A phenylalanine on one of the target's helices lay near the middle of the binding site, offering a nonpolar surface between charged neighbors. The target was a bacterial toxin of the VapC family, from a type II toxin-antitoxin system, and the binder was a helical miniprotein of 63 residues.

Target sequence: MTSIVVDASVIVKWLFPHGGNEANTDKALRLFTEIEAERHAVRQPPHWLAEAAAVAVRIDPSTAREKIAAFFDLQFATLASVEVYSAACALSSELGHHLFDTLYHAVALADDCVLVTADERYYQKAKRFGAIVLLADFDTSQ

Starting binder sequence: MRLFKRFLEFIEKLRSGEMSVEEVAKELNVSEESVRFLLELFEQMAEFFDDPDGSYIWEIILQ

Predicted complex (target, then binder):
């Protein structure tokens, strides 16, 4: 079992599969099946569900409640520590990038796992720090 | 056991109407809202995987 972090760029594809790039959506849905098959353990920063809720309300408020109820019930584990917040602050300062986004990467670094992201701009800025892979490059086949 | 994995055991009964969303939600101990979204997600996955029966989804998750 491989531990991963997923950020809002992946979660939004689970919330709204028809709202984006079809190839990345296919990869996100395959990743979801791998998580639910217990081939990956998921570790999230504590704000992940609040961020998912904000996205859902912005895109389609009429379905946001049911989508978020389901994600709450999926019970992804969360990680909060001084180390995570400290790393997130350092990444945010070094990259000039929003803390809520760097928190996902900080969990991956602190928990010795990998952030799977569809955010190519963040990936290009942050890949030199390790613990990050593009969704498009994440192999879910066995 | 993961929730979506448990949900998949009810998918045929939901699609046929043998069980209602309310009944499945009680069995899974979750809200009806959760069951409705899981069903929607399953149908979207089936479409993206070109898997109308869900047999590929079953194979991946329930093995």
């Amino acid at each position: 079992m491989t531990s991963i972090v997923v950020d809002a760029s992946v979660i939004v594809k689970w919330l709204f599969p028809h709202g984006g790039n079809e190839a990345n959506t296919d990869k996100a849905l395959r990743l979801f099946t791998e998580i639910e098959a217990e081939r990956h353990a998921v570790r999230q920063p504590p704000h992940w569900l609040a961020e998912a809720a904000a996205v859902a309300v912005r895109i389609d408020p009429s379905t946001a409640r049911e989508k978020i109820a389901a994600f709450f019930d999926l019970q992804f584990a969360t990680l909060a520590s001084v180390e995570v917040y400290s790393a997130a602050c350092a990444l945010s300062s070094e990259l000039g990038h929003h803390l809520f986004d760097t928190l996902y990467h900080a969990v991956a670094l602190a928990d010795d796992c990998v952030l799977v992201t569809a955010d190519e701009r963040y990936y290009q800025k942050a890949k030199r720090f390790g613990a990050i892979v593009l969704l498009a490059d994440f192999d879910t086949s066995q | 056991m993961r929730l979506f994995k448990r949900f998949l055991e009810f998918i045929e009964k939901l699609r046929s109407g043998e069980m209602s969303v309310e009944e499945v939600a009680k069995e899974l101990n979750v809200s009806e809202e959760s069951v409705r979204f899981l069903l929607e997600l399953f149908e979207q996955m089936a479409e993206f995987f070109d898997d109308p029966d869900g047999s590929y989804i079953w194979e991946i998750i329930l093995q």

All structures and binding effects were predicted by computer, and none was measured.

That phenylalanine, target F32, was contacted by binder F4 and L41. The binder's N-terminus met target E36, E38 and L74, while its long third helix ran from target A70 and F71 to P17, H18 and L29. Its fourth helix lay against target R30, T33 and A37. Each design applied one or two changes, all in the binder, to the best design so far, called the incumbent.

The first design combined R2K and F49L, which appeared in the model to impair binding severely. Binder R2, in the N-terminal loop, had formed a salt bridge with target E36, hydrogen-bonded to the backbone of L74 and rested on E38 and F76. Binder F49, in helix 3, had covered target L29, R30 and T33. Lysine keeps the charge of arginine but lacks its flat, branched hydrogen-bonding group, and leucine offers less surface than phenylalanine. The variant could not be placed reliably on the target, and this design alone could not apportion the loss.

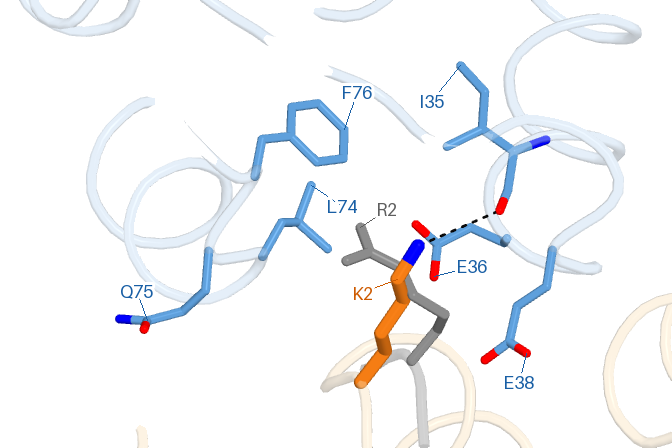
R2K is shown near target E36, E38, L74 and F76, with the old side chain gray, the new one orange and target residues blue. Dashes in these pictures mark polar contacts in a single prediction; the text follows the consensus of the predictions, so the two can differ.

Carrying F49L alone, the predicted complex appeared less stable than the incumbent. Again no dependable binding mode emerged, suggesting that leucine could not replace the broad ring over target L29, R30 and T33. The loss was smaller than that of the pair, so R2K had probably done harm of its own.

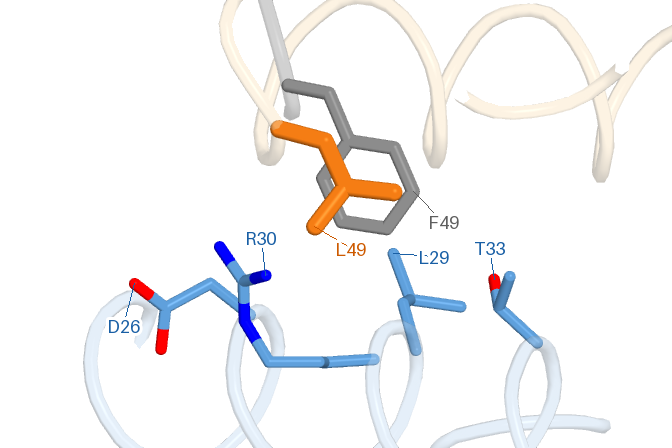
F49L is shown with target D26, L29, R30 and T33.

For I61V, the computed result was a gain in binding over the incumbent. In helix 4, the isoleucine had touched target T33 and A37, whereas valine, one carbon smaller, retained only T33. Elsewhere, binder E33 gained a salt bridge with target R65, and binder E40 no longer sat close to the similarly charged target E66. The smaller side chain may have let the binder settle into better charge pairing. I61V was carried forward.

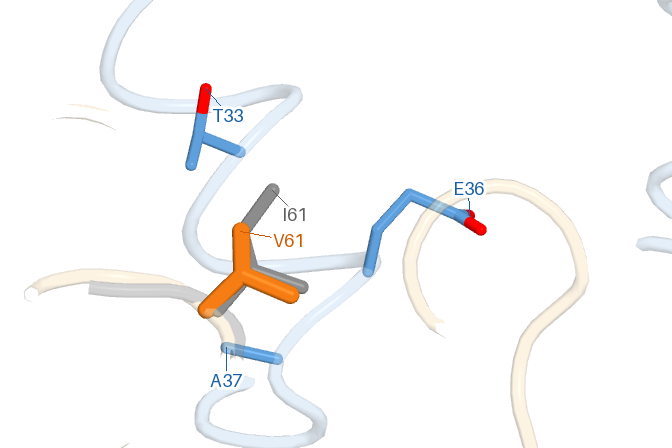
I61V is shown with target T33, E36 and A37.

The prediction for I60M was that it strengthened binding. Methionine preserved this helix 4 position's contact with target T33 and its backbone hydrogen bond to R39, but gave up R30. Binder F37 also came to touch target E66. A flexible, unbranched side chain may have fitted more easily against T33, although the contacts offered no clear explanation. I60M joined I61V in the incumbent.

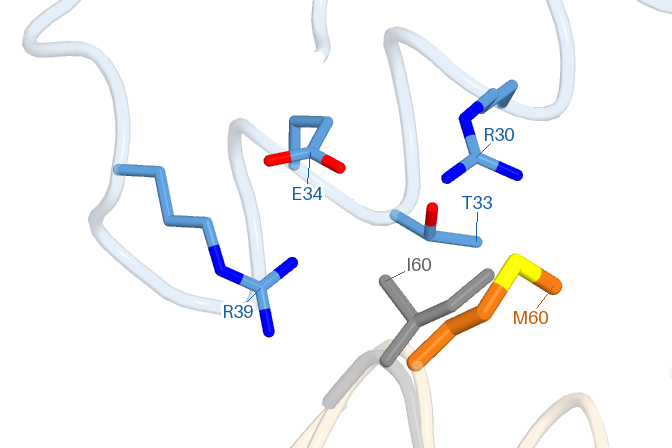
I60M is shown with target R30, T33, E34 and R39.

The M1Y variant paralleled the incumbent in predicted binding and was not retained. Methionine and tyrosine alike only grazed target E38, so the ring apparently found little to pack against at the tip of the chain.

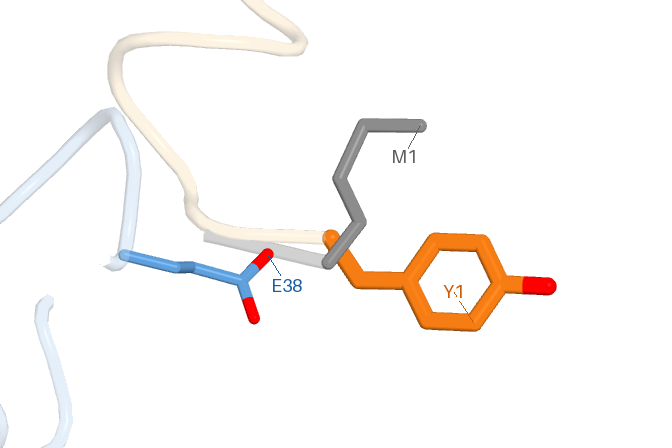
M1Y is shown beside target E38.

Q44A and M45L were modeled together and appeared to impair binding. In helix 3, alanine still touched target P17 and H18, as glutamine had, and leucine added target T33 to methionine's contact with L29. However, binder F49 lost target L29, M60 lost T33 and F37 lost E66. The branched leucine may have displaced its neighbors, or alanine may have been a poor partner for the polar histidine. The two effects were not separated.

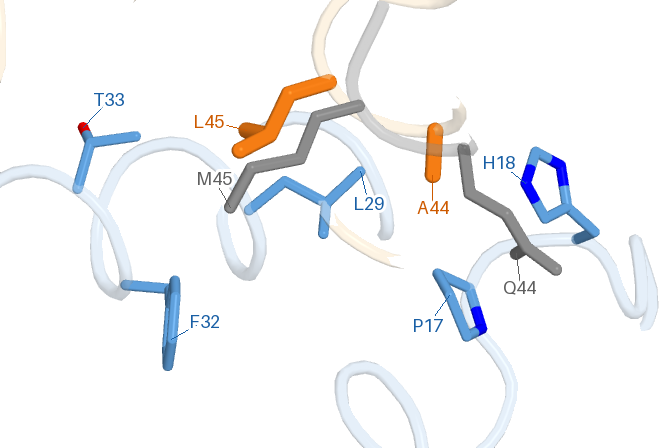
Q44A and M45L are shown with target P17, H18, L29, F32 and T33.

With F4N, the computed complex appeared far less stable than the incumbent. Binder F4, early in helix 1, had lain against target F32 and E36 while its backbone hydrogen-bonded to E36. The asparagine variant had no well-defined position on the target. A small, polar amide presumably could not replace the nonpolar packing between the two phenylalanines, which may also have held the backbone in place.

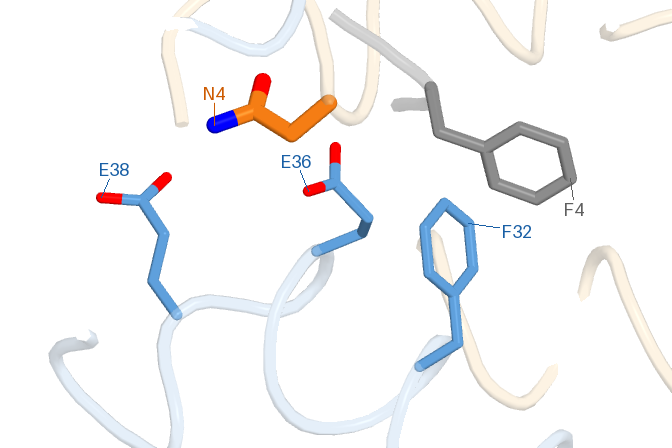
F4N is shown near target F32, E36 and E38, with the variant laid onto the earlier design's pose.

Pairing F4K with S34E resulted in a large loss of predicted binding, and no reliable complex was obtained. Lysine put a charge where the ring had met target F32. Binder S34, in helix 3, had fitted closely against target A70 and D73, hydrogen-bonding to D73 and to the backbone of A69 and A70. A glutamate there would be expected to crowd that space and repel D73. Since replacing F4 had already been costly by itself, the contribution of S34E remained uncertain.

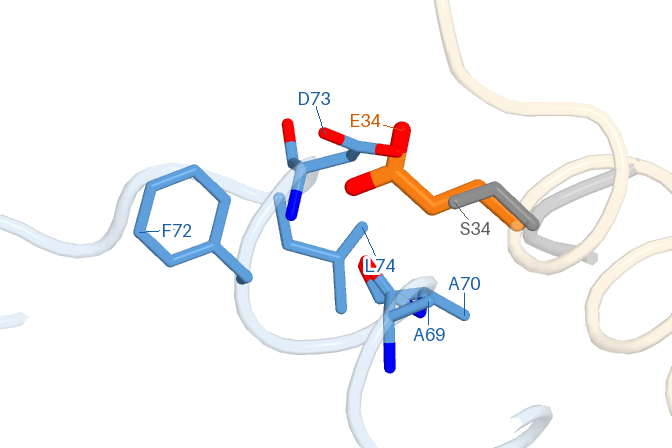
S34E is shown near target A69, A70, D73 and L74, with the variant laid onto the earlier design's pose.

E40D with F49G was predicted to weaken binding sharply. Binder E40 had again been lying near target E66, and aspartate shortened the side chain without removing the like charge. Glycine stripped away the ring that had covered target L29 and R30, and it also tends to destabilize helices. The model found no convincing placement. Given the F49L result, position 49 was the likelier cause, although neither change was tested alone.

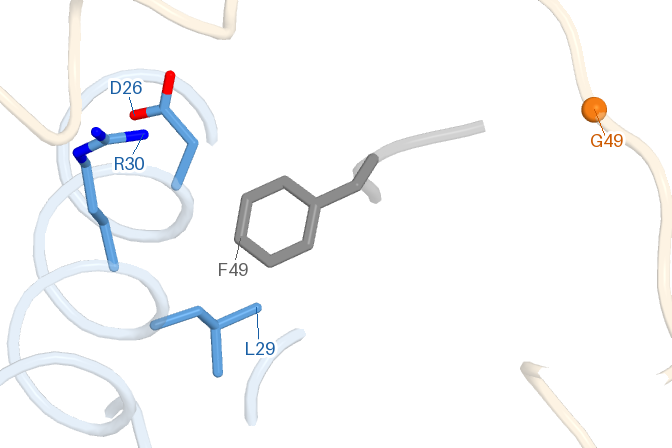
F49G is shown near target D26, L29 and R30, with the variant laid onto the earlier design's pose.

The variant carrying R2E and F48V underperformed the incumbent in modeled binding. Glutamate forfeited the salt bridge to target E36, the hydrogen bond to L74 and the contact with F76, and instead sat against the negatively charged E38. At position 48 in helix 3, valine touched target D26 and L29, where phenylalanine had reached E22, T25 and L29. Binder K5 gained a backbone hydrogen bond to target E36, but L3 lost target L74 and F37 lost E66. Charge reversal beside an acidic patch was a plausible cause, though it was not isolated.

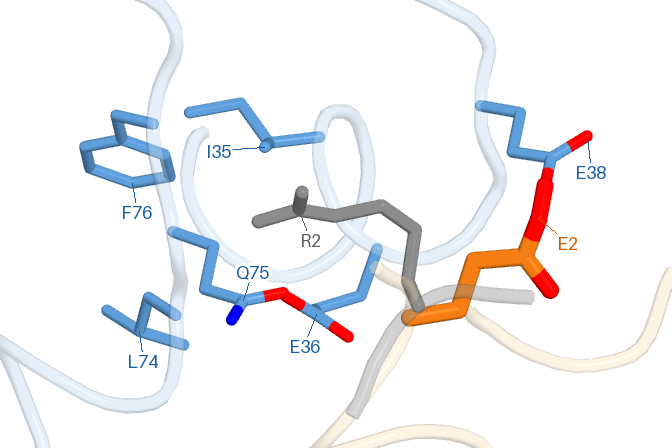
R2E is shown with target E36, E38, L74 and F76.

Modeled on its own, F37E appeared to impair binding severely, leaving no trustworthy arrangement of the two chains. The phenylalanine had extended from helix 3 onto target E66, K67, A70 and F71. Glutamate would have brought a carboxylate into this partly nonpolar patch and close to E66. The cost of burying that charge probably outweighed any attraction to K67.

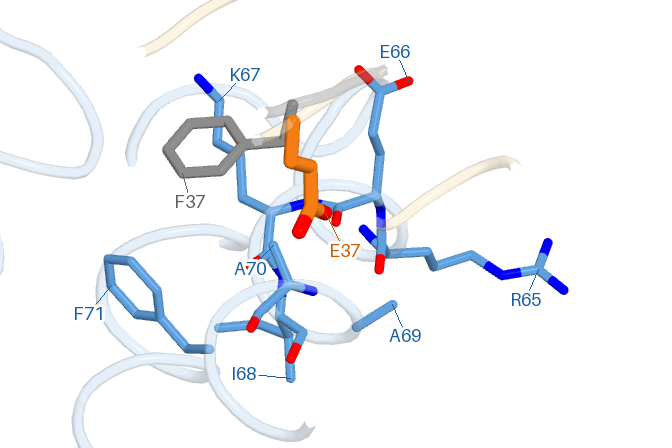
F37E is shown near target E66, K67, A70 and F71, with the variant laid onto the earlier design's pose.

Carrying Q44N, the predicted complex appeared more stable than the incumbent. In the incumbent, glutamine had simply rested on target P17 and H18. Asparagine stayed on P17 and hydrogen-bonded to H18, suggesting that the shorter amide was better placed for the histidine, with a polar group that alanine had lacked. Binder K5 also gained contact with target E36 and A37, while F37 lost E66. Q44N was carried forward.

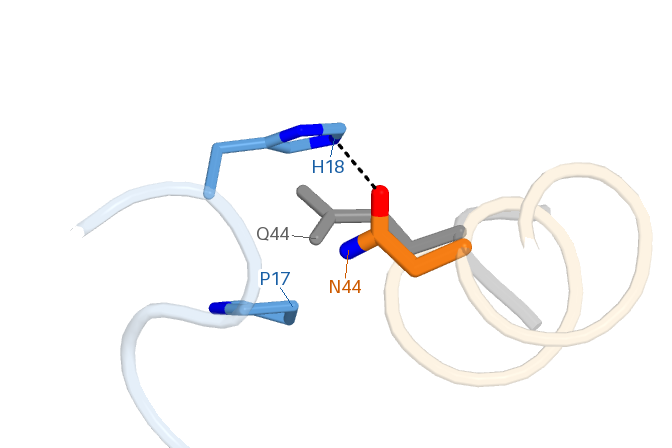
Q44N is shown with target P17 and H18.

For Q63N, the computed result was parity with the incumbent, which was kept. Either amide at the binder's C-terminus made only marginal contact with target R39, so its length probably mattered little.

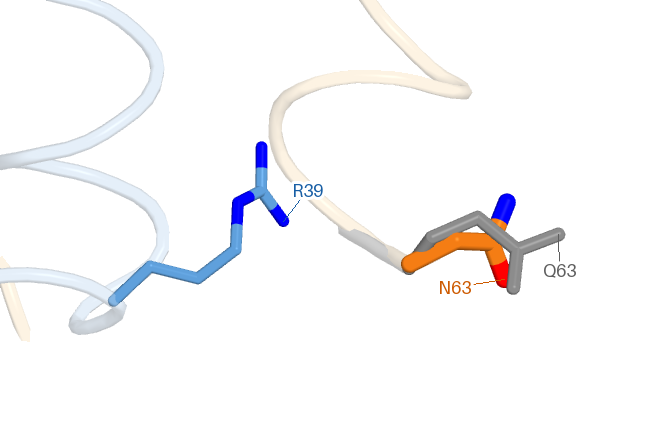
Q63N is shown beside target R39.

M1E together with W58V was predicted to strengthen binding. Neither the N-terminal residue nor position 58 in helix 4 had persistent contact with the target, before or after, so the interface did not explain the gain. An effect on the binder's own fold or charge was possible, but could not be assigned to either change. Both entered the incumbent.

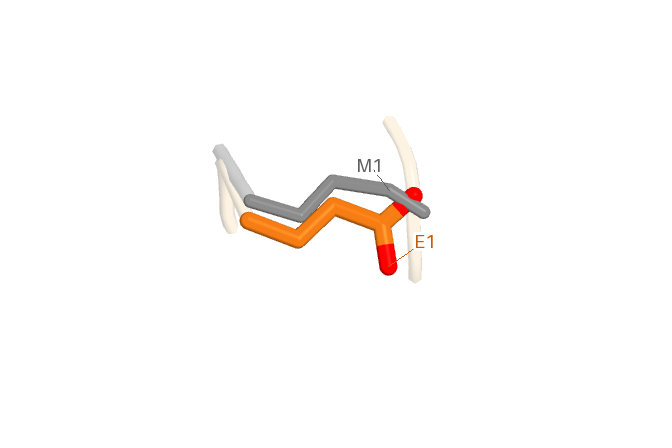
M1E is shown, with no target residue close enough to be drawn.

The variant with I11A and K13R matched the incumbent in predicted binding and was set aside. Both positions lay in helix 1 without steady contact with the target. Binder V61 picked up target E36 and K5 lost A37, with no evident net effect.

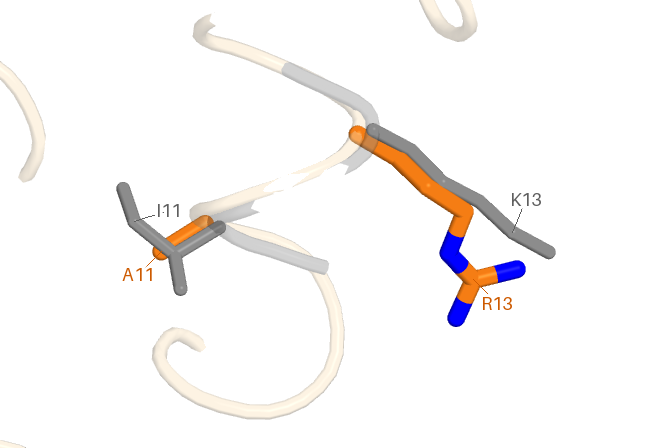
I11A and K13R are shown, with no target residue close enough to be drawn.

Q63N was modeled again, now in the presence of M1E and W58V, and appeared to leave binding unaffected. The terminal residue still only brushed target R39, and glutamine was retained.

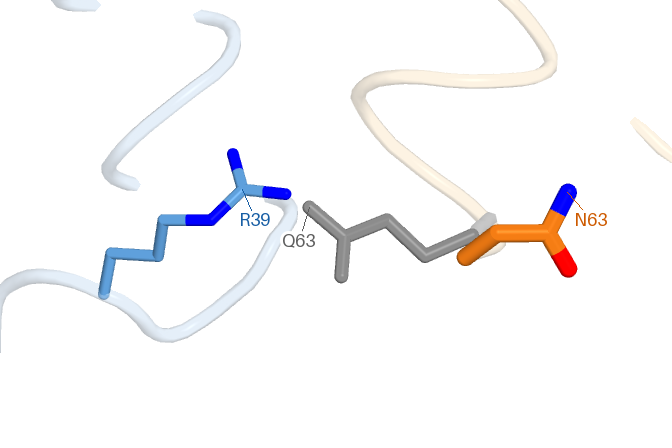
Q63N is shown again beside target R39.

With E22S, the computed complex appeared about as stable as the incumbent, and the change was not adopted. This position in binder helix 2 engaged the target with neither side chain, so removing its charge presumably cost the interface nothing.

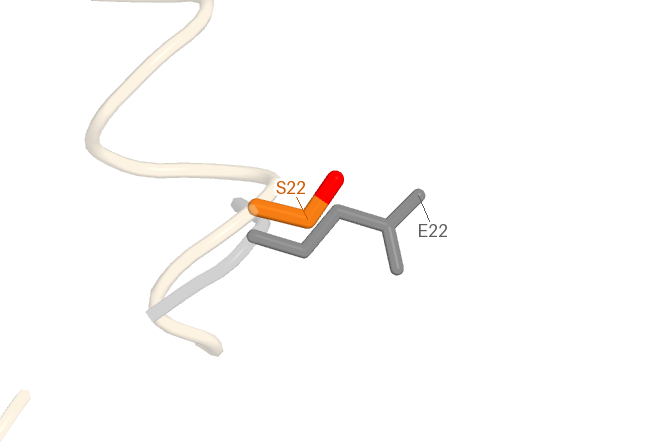
E22S is shown, with no target residue close enough to be drawn.

E47K likewise gave parity in predicted binding and was not kept. The glutamate in helix 3 had hydrogen-bonded to target H18, which lysine scarcely reached. Binder F48 also lost H18, while F49 gained target T33 and V61 gained E36. The hydrogen bond was apparently either minor or offset by the new packing.

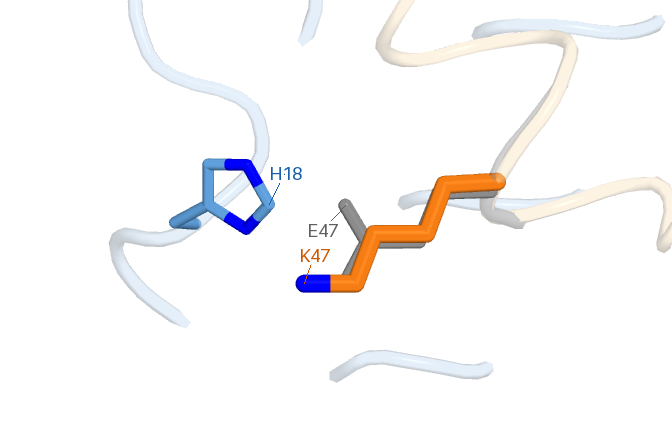
E47K is shown beside target H18.

F37G with F48E was predicted to strengthen binding. Binder F37 had been resting on target L15, K67, A70 and F71, whereas glycine only skimmed E66, K67 and A70. Glutamate at position 48 kept the ring's contacts with target T25, D26 and L29, lost P17 and H18, and placed a like charge near D26. Around position 37, binder E33 formed a salt bridge with target R65, S34 met A69 and R36 met E66. At the N-terminus, binder R2 lost its packing on target E36, L3 lost L74, and F4 lost its backbone hydrogen bond.

Removing the ring at position 37 may have let helix 3 settle closer to the target, without the charge that F37E had introduced. The local contacts did not explain any benefit from F48E, and neither change could be credited separately. Both were retained.

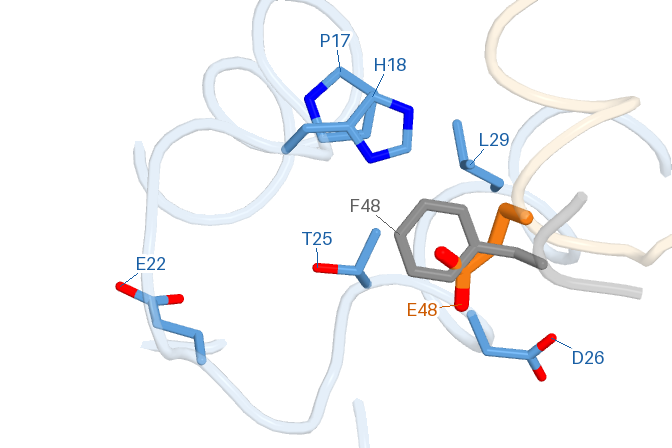
F48E is shown with target P17, H18, T25, D26 and L29.

This design was the best overall, carrying M1E, F37G, Q44N, F48E, W58V, I60M and I61V. Its predicted binding was far better than that of the starting design, and its interface was modeled with confidence.

Final binder sequence: ERLFKRFLEFIEKLRSGEMSVEEVAKELNVSEESVRGLLELFENMAEEFDDPDGSYIVEMVLQ

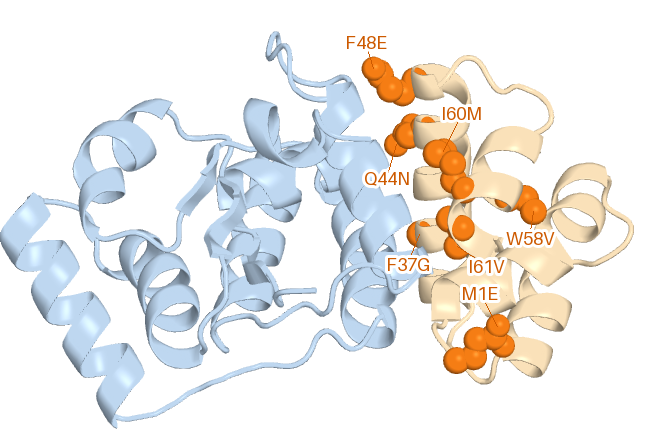
The whole final complex is shown with the target pale blue, the binder pale orange and the side chains that differ from the start as orange spheres.

Taken together, the predictions favored aromatic side chains at binder position 4, against target F32, and at position 49, against target L29 and R30. Binder L41, M45 and L38 supplied further nonpolar packing on target F32, L29, A70 and L74. Arginine was preferred at position 2, where it could reach both target E36 and the backbone of L74, although it was only ever replaced alongside another change. Asparagine suited position 44 beside target P17 and H18, and methionine and valine suited positions 60 and 61 over target T33. In the final model, polar contacts bordered this packing, joining binder K5 to target E38, E33 to R65, S34 to D73, E40 to K67 and Y56 to R30.

The predictions disfavored polar replacements for F4, smaller side chains at position 49 and glutamate at position 37, as well as, less conclusively, glutamate at positions 2 and 34. The rings at positions 37 and 48 were dispensable when exchanged together for glycine and glutamate, and the changes tried at positions 11, 13, 22, 47 and 63 mattered little. The favored binder thus kept its aromatic anchors at positions 4 and 49, used short side chains where helix 3 approached target A70 and H18, and kept negative charge off the patch around target A70 and F71.